Scientist: The target is ribonuclease VapC from Streptosporangiaceae: MTATLLDTGPLIAVVDRDDKHHASCVRLLEELEGPLLLPPTVLIEAGWTINRHMGPRVHAQFLDLVTEEFELVDLLSADVRRMAELVRAYRDARLDPADVSVVAIAERLDVTQIATLDRRDFTFIRPRHVPAFTLLPELLG

The starting minibinder is: MRDDREADELQDELLDFMSDARRRRRRNGDRGSDEEAQRRLRRLQRRLRARAESPIVRFMLFILRRFARRHRFRIDRR

Computed backbone of the complex, before any changes:
């Protein structure tokens, strides 16, 4: 069963019914049969957004629930060193720090599938373990 | 508010259901359906749907639906 790494966008979209991508992200993540992997960087970024837009009560409930179906993965020192390499290599792209962490973790875990609503960074970066990421949801269906 | 209290109660019940279902699976193995758990799941799903205008309750419904798929529960698609 294929594991999928979560970026912040789909995670927020699933929590926020008013997000314009809510229905498509719910459908995507309900239909994926493999593990949904959650980097701690993405958890924190989503948490900041949820806390700010929906308040600390919803944020606490999200934290209580999220690990039931999302598998929290580690961020290792080696990942952080890899992130620094990526930031330097792509400095003109102004990569989002959470996206950089997703790439580093994907390379370490040999994961090729990423759920994201902003394909730009993941299209720019050439990962070391595969020719290109598989990005979900697919734009053309 | 009352809506907050109701959401808290639904969350507690969802977490308790999932914890209990995991415990039963460990005890019984992968034996297909548990009809008591299946009935409890349907009741919980209906209660969550009745409050699904709340963002956190919709997230609970998402969590329940994924849990149901992974644990081979039957789920209404309505």
């Amino acid at each position: 069963m294929t594991a999928t790494l979560l970026d912040t966008g789909p995670l927020i979209a699933v929590v926020d019914r008013d997000d314009k991508h809510h229905a498509s992200c719910v459908r995507l993540l309900e239909e994926l049969e493999g593990p949904l992997l959650l980097p701690p960087t993405v958890l924190i970024e989503a948490g900041w957004t949820i806390n700010r837009h929906m308040g600390p009560r919803v944020h606490a409930q999200f934290l209580d629930l999220v690990t039931e179906e999302f598998e929290l993965v580690d961020l290792l020192s080696a990942d952080v060193r890899r992130m620094a390499e990526l930031v330097r290599a792509y400095r003109d792209a102004r990569l989002d720090p959470a996206d950089v962490s997703v790439v580093a973790i994907a390379e370490r875990l040999d994961v090729t599938q990423i759920a994201t609503l902003d394909r730009r960074d993941f299209t720019f970066i050439r990962p070391r373990h595969v020719p290109a990421f598989t990005l979900l949801p697919e734009l053309l269906g | 508010m009352r809506d907050d209290r109701e959401a808290d109660e639904l969350q507690d019940e969802l977490l308790d259901f999932m914890s209990d279902a995991r415990r039963r699976r460990r005890r019984n193995g992968d034996r297909g359906s548990d009809e008591e758990a299946q009935r409890r799941l349907r009741r919980l799903q209906r209660r969550l749907r009745a409050r699904a205008e709340s963002p956190i309750v919709r997230f609970m419904l998402f969590i329940l639906r994924r849990f149901a798929r992974r644990h081979r529960f039957r789920i209404d698609r309505r």

Colleague: All structures and binding effects here are computational predictions, with no experimental measurements behind them.

Scientist: Do the mutations I56V and F59L make this a better binder?

Colleague: No, a worse one, by prediction. Both shrink side chains in binder helix 3. I56 touches target V58, Q61, F62 and L65, while valine reaches only Q61. Leucine at 59 keeps target V15, F62 and L65 but loses V14, V66 and F70. This hydrophobic patch probably needs more bulk to fill it.

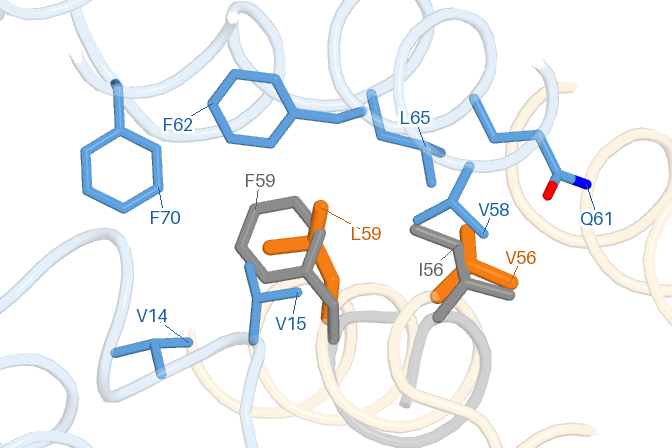
Binder F59L and I56V near target V14, V15, F62 and L65, with old side chains gray, new ones orange and target residues blue. Throughout, dashed lines are the polar contacts of just the one model drawn; only those that persist from model to model count as bonds in the text.

Scientist: Is binding preserved with R66V and R69H?

Colleague: No, predicted binding is sharply reduced. R66, in helix 3, hydrogen-bonds to the backbone of target L29, L32 and G34 and forms a salt bridge with target E69. Valine merely touches E69. Histidine at 69 keeps the bond to the target's E30 backbone and adds one to E33, so I suspect the loss of R66 more.

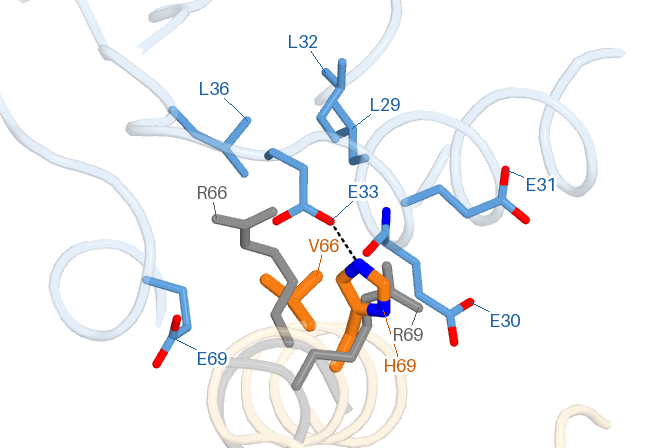
Binder R66V and R69H near target L29, E30, L32 and E69.

Scientist: Is R5Y with R66Q an upgrade over the parent sequence?

Colleague: No, it's a large predicted downgrade. Binder position 5, in helix 1, only grazes target R57 either way. Glutamine at 66 is polar but shorter than arginine and uncharged, and it loses the backbone bonds and the salt bridge. That again points to R66.

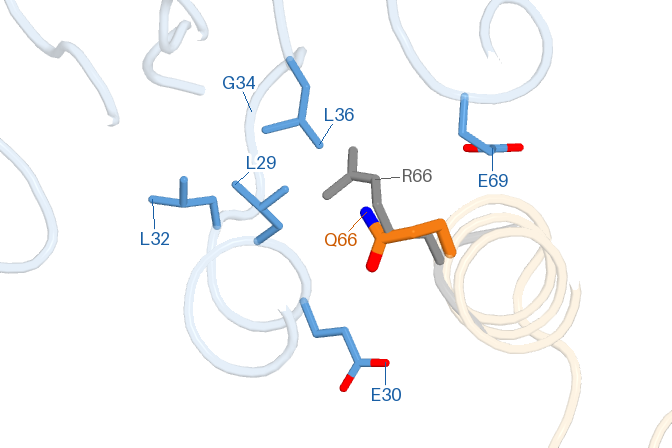
Binder R66Q near target L29, L32, G34 and E69.

Scientist: Should I prioritize R5K with L14Y?

Colleague: No, predicted binding falls. Lysine at 5 makes no lasting target contact. Tyrosine at 14, also in helix 1, settles against target L65, which leucine hardly reached, but binder I56 loses target V58. The ring may disturb nearby packing, though the contacts don't settle the cause.

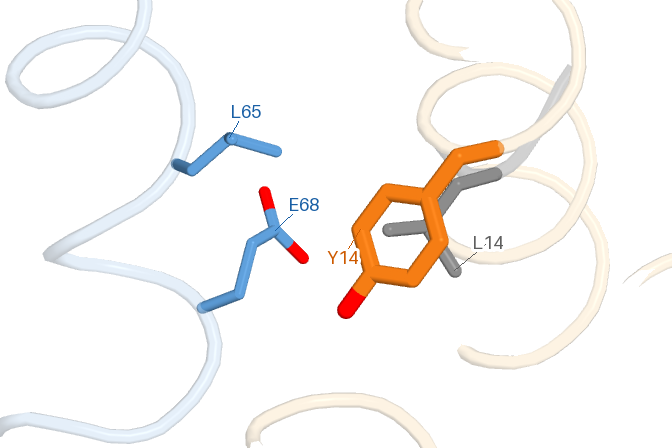
Binder L14Y near target L65 and E68.

Scientist: Do F59K and R65K improve the binder?

Colleague: No, it's predicted to be far worse, and the complex is too uncertain to read contacts from. R65K keeps the charge that paired with target E30. F59K puts a charge where a ring sat among hydrophobic target residues, making it the likelier culprit.

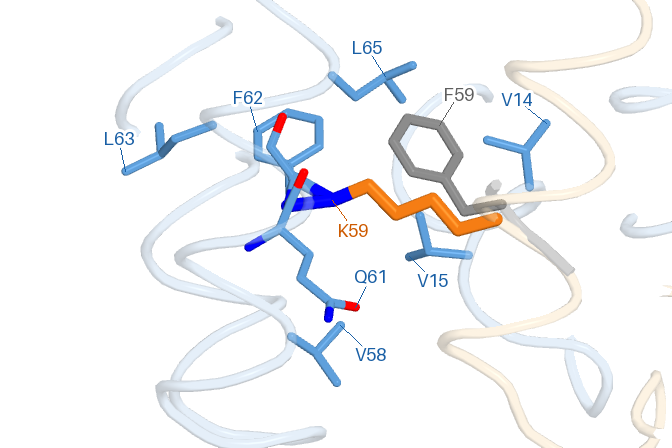
Binder F59K near target V14, V15, F62 and L65.

Scientist: Does binding hold up with R58T and I63L?

Colleague: It's preserved and improved in the prediction. R58, in helix 3, hydrogen-bonded to target H22 but sat close to the positive target R17. Threonine gives up that bond and touches R17 without the like charge. Leucine at 63 keeps target E69 and adds L65. Less repulsion, better packing or both could explain the gain. Both mutations join the parent sequence.

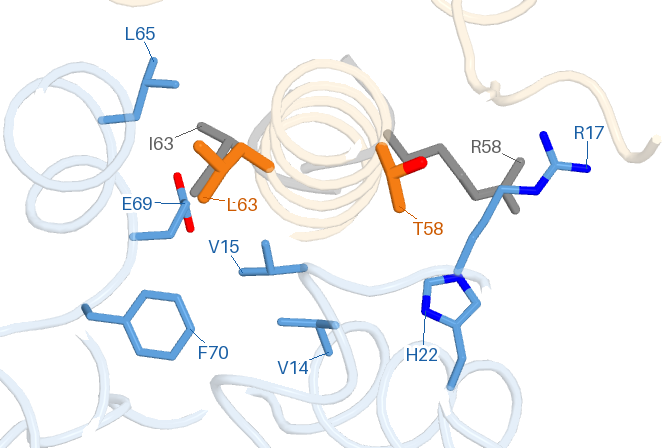
Binder R58T and I63L near target R17, H22, L65 and E69.

Scientist: Is the next step, Q11E with L63P, an upgrade?

Colleague: No, it's a steep predicted downgrade, with no reliable binding arrangement. Q11, in helix 1, hydrogen-bonded to target Q61 and D64, and glutamate could repel D64. Proline at 63 could break helix 3. Either might be enough.

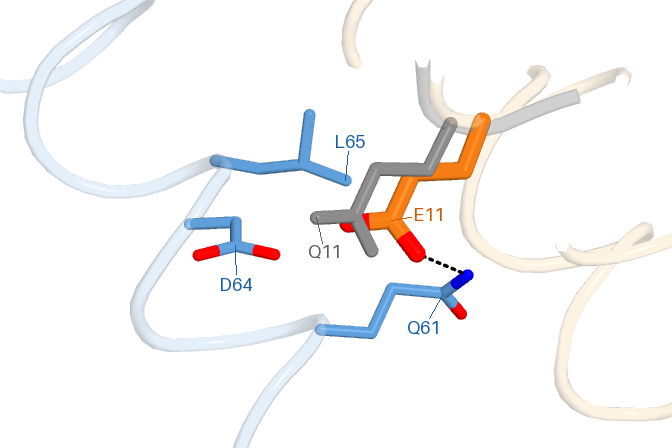
Binder Q11E near target Q61, D64 and L65.

Scientist: Does D4E with D8E deserve priority?

Colleague: Not particularly; predicted binding is about unchanged. Both longer acids in helix 1 keep their salt bridges to target R57. Position 4 loses its backbone hydrogen bond to R57 and position 8 its bond to target Q61, apparently at little cost. The parent sequence stays.

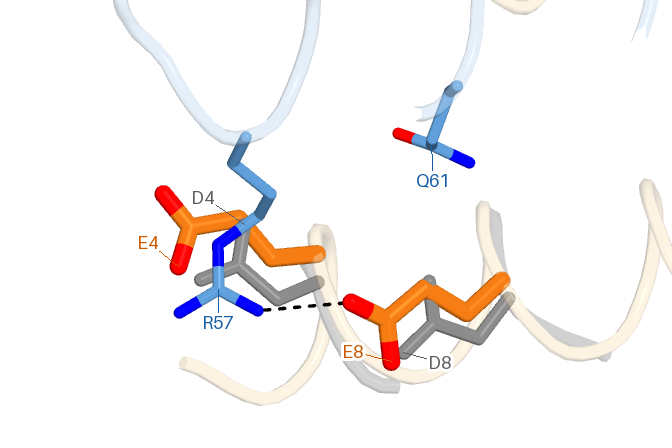
Binder D4E and D8E near target R57 and Q61.

Scientist: Do T58N and R70Y make a better binder?

Colleague: No, a worse predicted one. Asparagine at 58 trades contact with target R17 for a hydrogen bond to H22. Tyrosine at 70, in helix 3, gives up the salt bridge to target E69 and only brushes M1 and E33. Binder P55 also loses target M54. The new bond seems not to cover those losses.

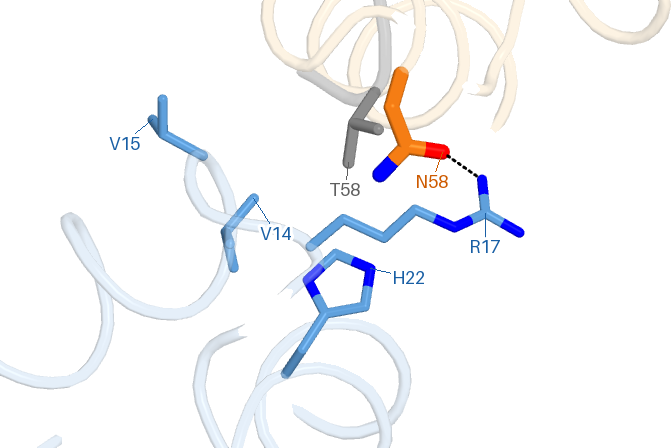
Binder T58N near target R17 and H22.

Scientist: Is binding preserved with F59A and R69M?

Colleague: No, it's predicted to drop heavily. Alanine at 59 scarcely reaches target V15 and leaves the rest of the hydrophobic patch uncovered. Methionine at 69 keeps target E30 but loses E31. The missing ring is the probable cause, consistent with the leucine and lysine variants.

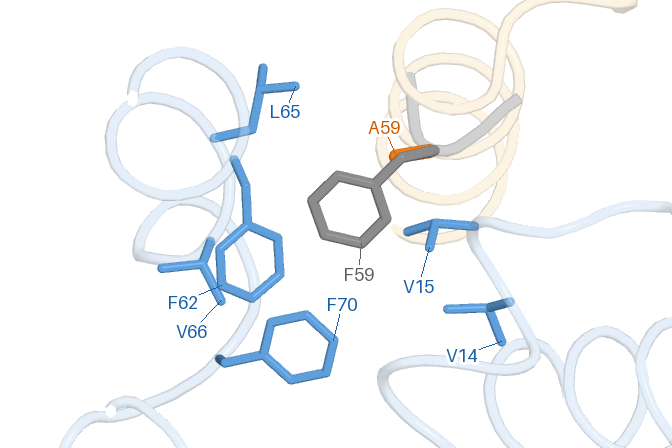
Binder F59A near target V14, V15, F62 and F70.

Scientist: Is L14F with R66Y an upgrade on the parent sequence?

Colleague: No, it's a large downgrade in the prediction. Tyrosine at 66 lies against target L29, E30, L36 and E69 and keeps the G34 backbone bond, but loses the L29 and L32 bonds and the salt bridge. Bulk seems a poor substitute for arginine's polar tip. Phenylalanine at 14 reaches target L65, and binder I56 again loses target V58.

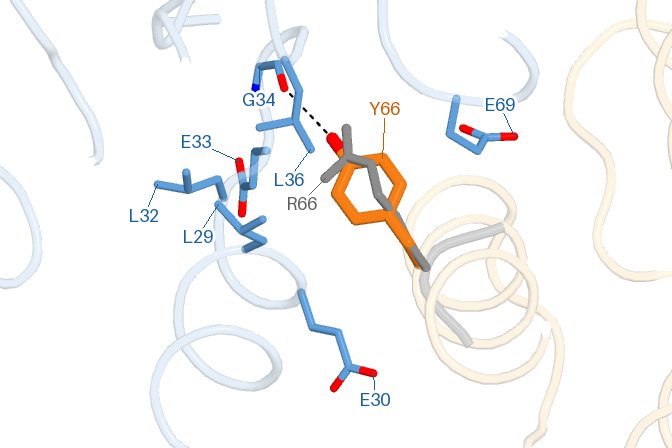
Binder R66Y near target L29, L32, G34 and E69.

Scientist: Should I put D4K with R65Y high on my list?

Colleague: There's no particular reason to; predicted binding is about the same. Lysine at 4 still touches target R57, and tyrosine at 65 still touches target E30, but both salt bridges go. They may be dispensable, although binder R77 now pairs with E30 and could compensate. Neither mutation is kept.

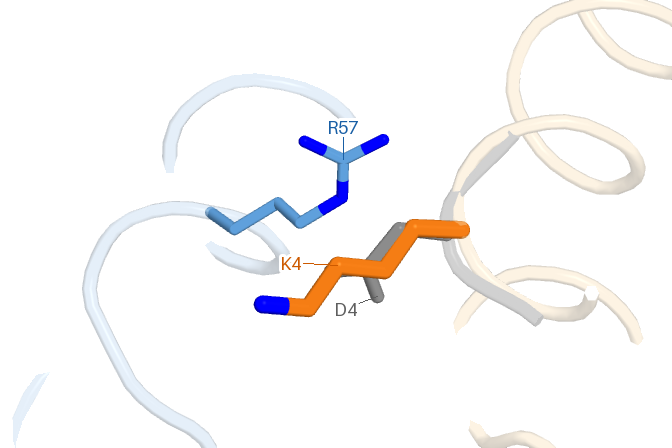
Binder D4K near target R57.

Scientist: Do L63M and R66T make it a better binder?

Colleague: No, a much worse one, as modelled. Methionine at 63 leaves target L65 and touches E68, E69 and F70. Threonine at 66 only rests against target E69, apparently too short to reach the backbone that arginine held. That resembles the earlier R66 losses, though methionine may contribute.

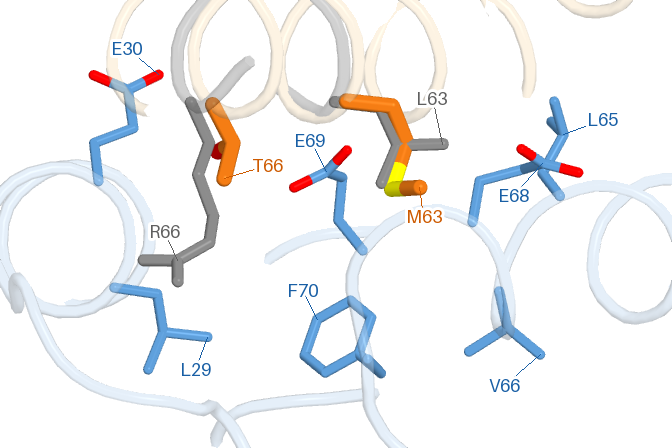
Binder R66T and L63M near target L29, L65, E69 and F70.

Scientist: Does binding survive F62L with R69K?

Colleague: Yes, it's predicted to be essentially preserved. Leucine at binder 62 keeps target V14, L29 and E30 but loses V26 and F70, while binder L63 picks up F70. Lysine at 69 moves from target E30 and E31 to a salt bridge with E33. These shifts may offset each other, and the parent sequence is unchanged.

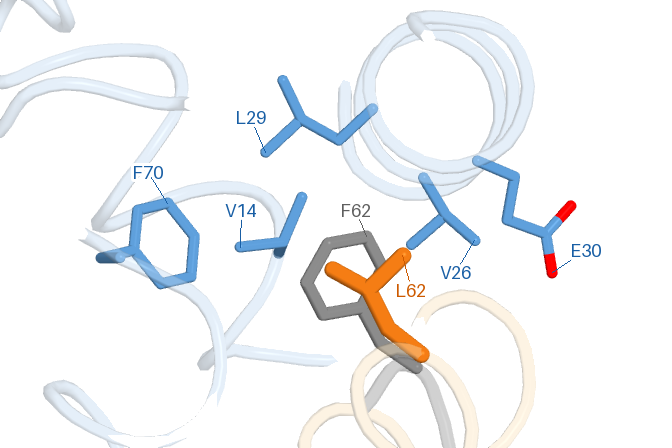
Binder F62L near target V14, V26, L29 and F70.

Scientist: Would R65Q with R66S be an upgrade?

Colleague: No, it's a predicted downgrade. Glutamine at 65 hydrogen-bonds to target E30 and serine at 66 to target E69, replacing salt bridges. R66's backbone bonds disappear, though binder R70 picks up target G34. The drop is milder than with other R66 replacements, perhaps because serine keeps a polar link to E69.

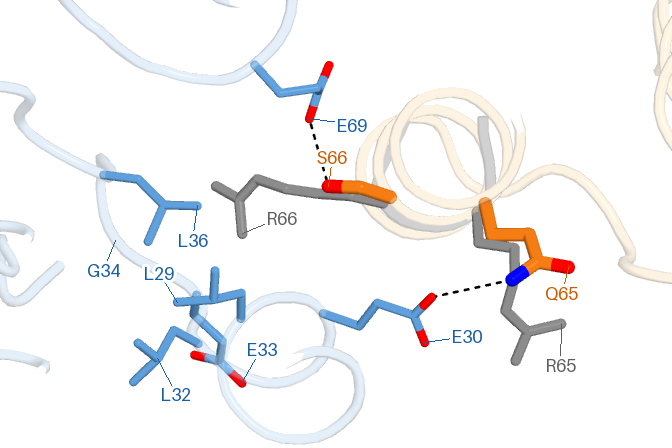
Binder R66S and R65Q near target L29, E30, G34 and E69.

Scientist: Should I prioritize D8L with F67V?

Colleague: No, deprioritize it; computed binding falls. Leucine at 8 rests on target Q61, losing the hydrogen bond there and the salt bridge to R57. Valine at 67, in helix 3, touches target E69 as phenylalanine did. Binder R22 and R66 also lose bonds to the backbone of target E68 and G34, respectively, suggesting a wider shift.

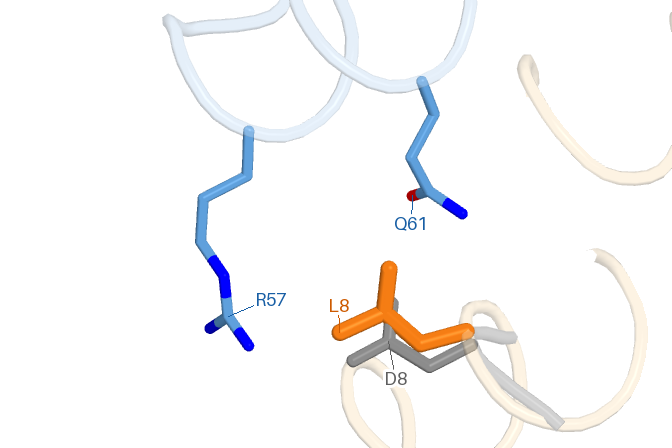
Binder D8L near target R57 and Q61.

Scientist: Does D8L make a better binder when paired with D4E?

Colleague: No, it's predicted to be no different, so the parent sequence stands. Leucine again rests on target Q61, and glutamate at 4 keeps the salt bridge to target R57. D8L is tolerable here, which casts suspicion on F67V in the previous step, unless D4E is compensating.

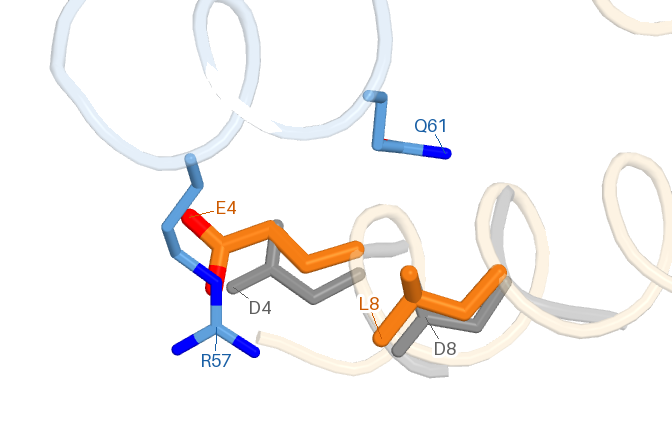
Binder D4E and D8L near target R57 and Q61.

Scientist: Is binding preserved with L15N and R65L?

Colleague: No, it's reduced in the prediction. L15, in helix 1, lies against target L65 and E68, which the polar asparagine hardly reaches. Leucine at binder 65 touches target E30 without a salt bridge. Tyrosine there was tolerated in another pairing, so I lean toward L15N as the cause.

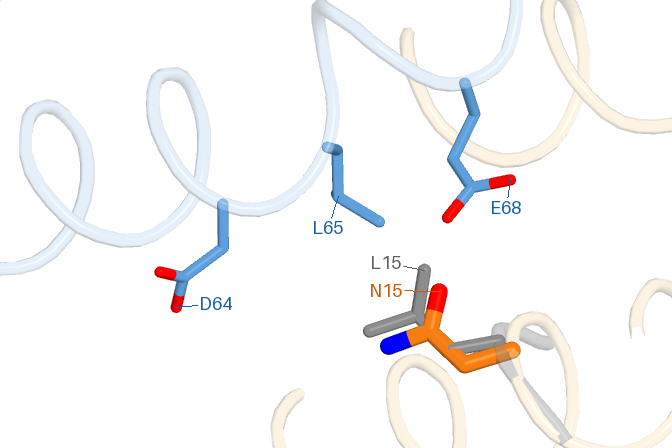
Binder L15N near target D64, L65 and E68.

Scientist: Is D12R with S54D an upgrade over the parent sequence?

Colleague: Yes, it's a predicted upgrade, and both mutations are kept. Position 12, in helix 1, has no lasting target contact before or after. S54, in the loop before helix 3, had none either, but aspartate forms a salt bridge with target R57, while binder D8 loses its own. Binder T58 also gains target V15. The new charge pair is a plausible cause, though D12R could help indirectly.

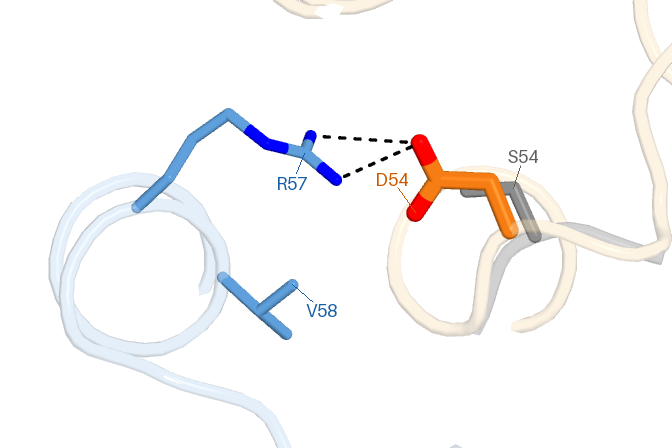
Binder S54D near target R57 and V58.

Scientist: Which design comes out best overall?

Colleague: That one, carrying D12R, S54D, R58T and I63L. It has a confidently modelled interface and is predicted to bind better than the starting design.

Its sequence is: MRDDREADELQRELLDFMSDARRRRRRNGDRGSDEEAQRRLRRLQRRLRARAEDPIVTFMLFLLRRFARRHRFRIDRR

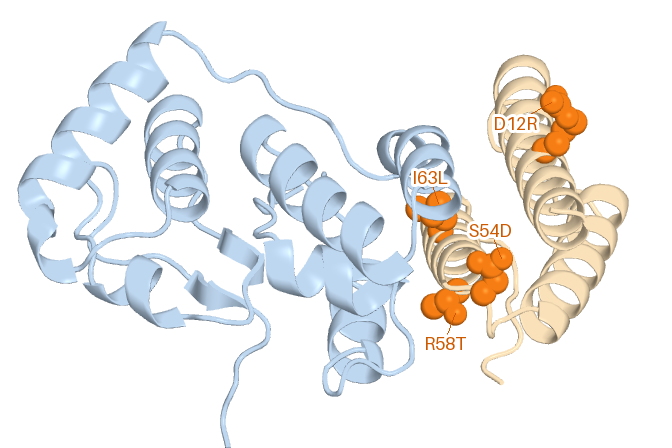
The final complex, with the target pale blue, the binder pale orange and side chains that differ from the start as orange spheres.

Scientist: What does this target want from a binder?

Colleague: The predictions favor two anchors in binder helix 3. One is hydrophobic: F59, supported by I56, covers the patch around target V14, V15, F62 and L65. The other is R66, which reaches the backbone of target L29, L32 and G34 and pairs with E69. Every variant replacing either anchor fares worse, though always alongside another mutation.

Around them, the predictions favor threonine at 58 beside target R17, leucine at 63 and 15 against target L65, and an acid at 54 facing target R57. They also favor retaining Q11 for its hydrogen bonds and R70 for its salt bridge. Binder positions 4, 8, 62, 65 and 69 look more forgiving.

They argue against smaller or charged side chains in the hydrophobic patch and against proline within helix 3. More tentatively, avoid a positive charge at binder 58, an acid at 11, an aromatic ring at 14 and valine at 67.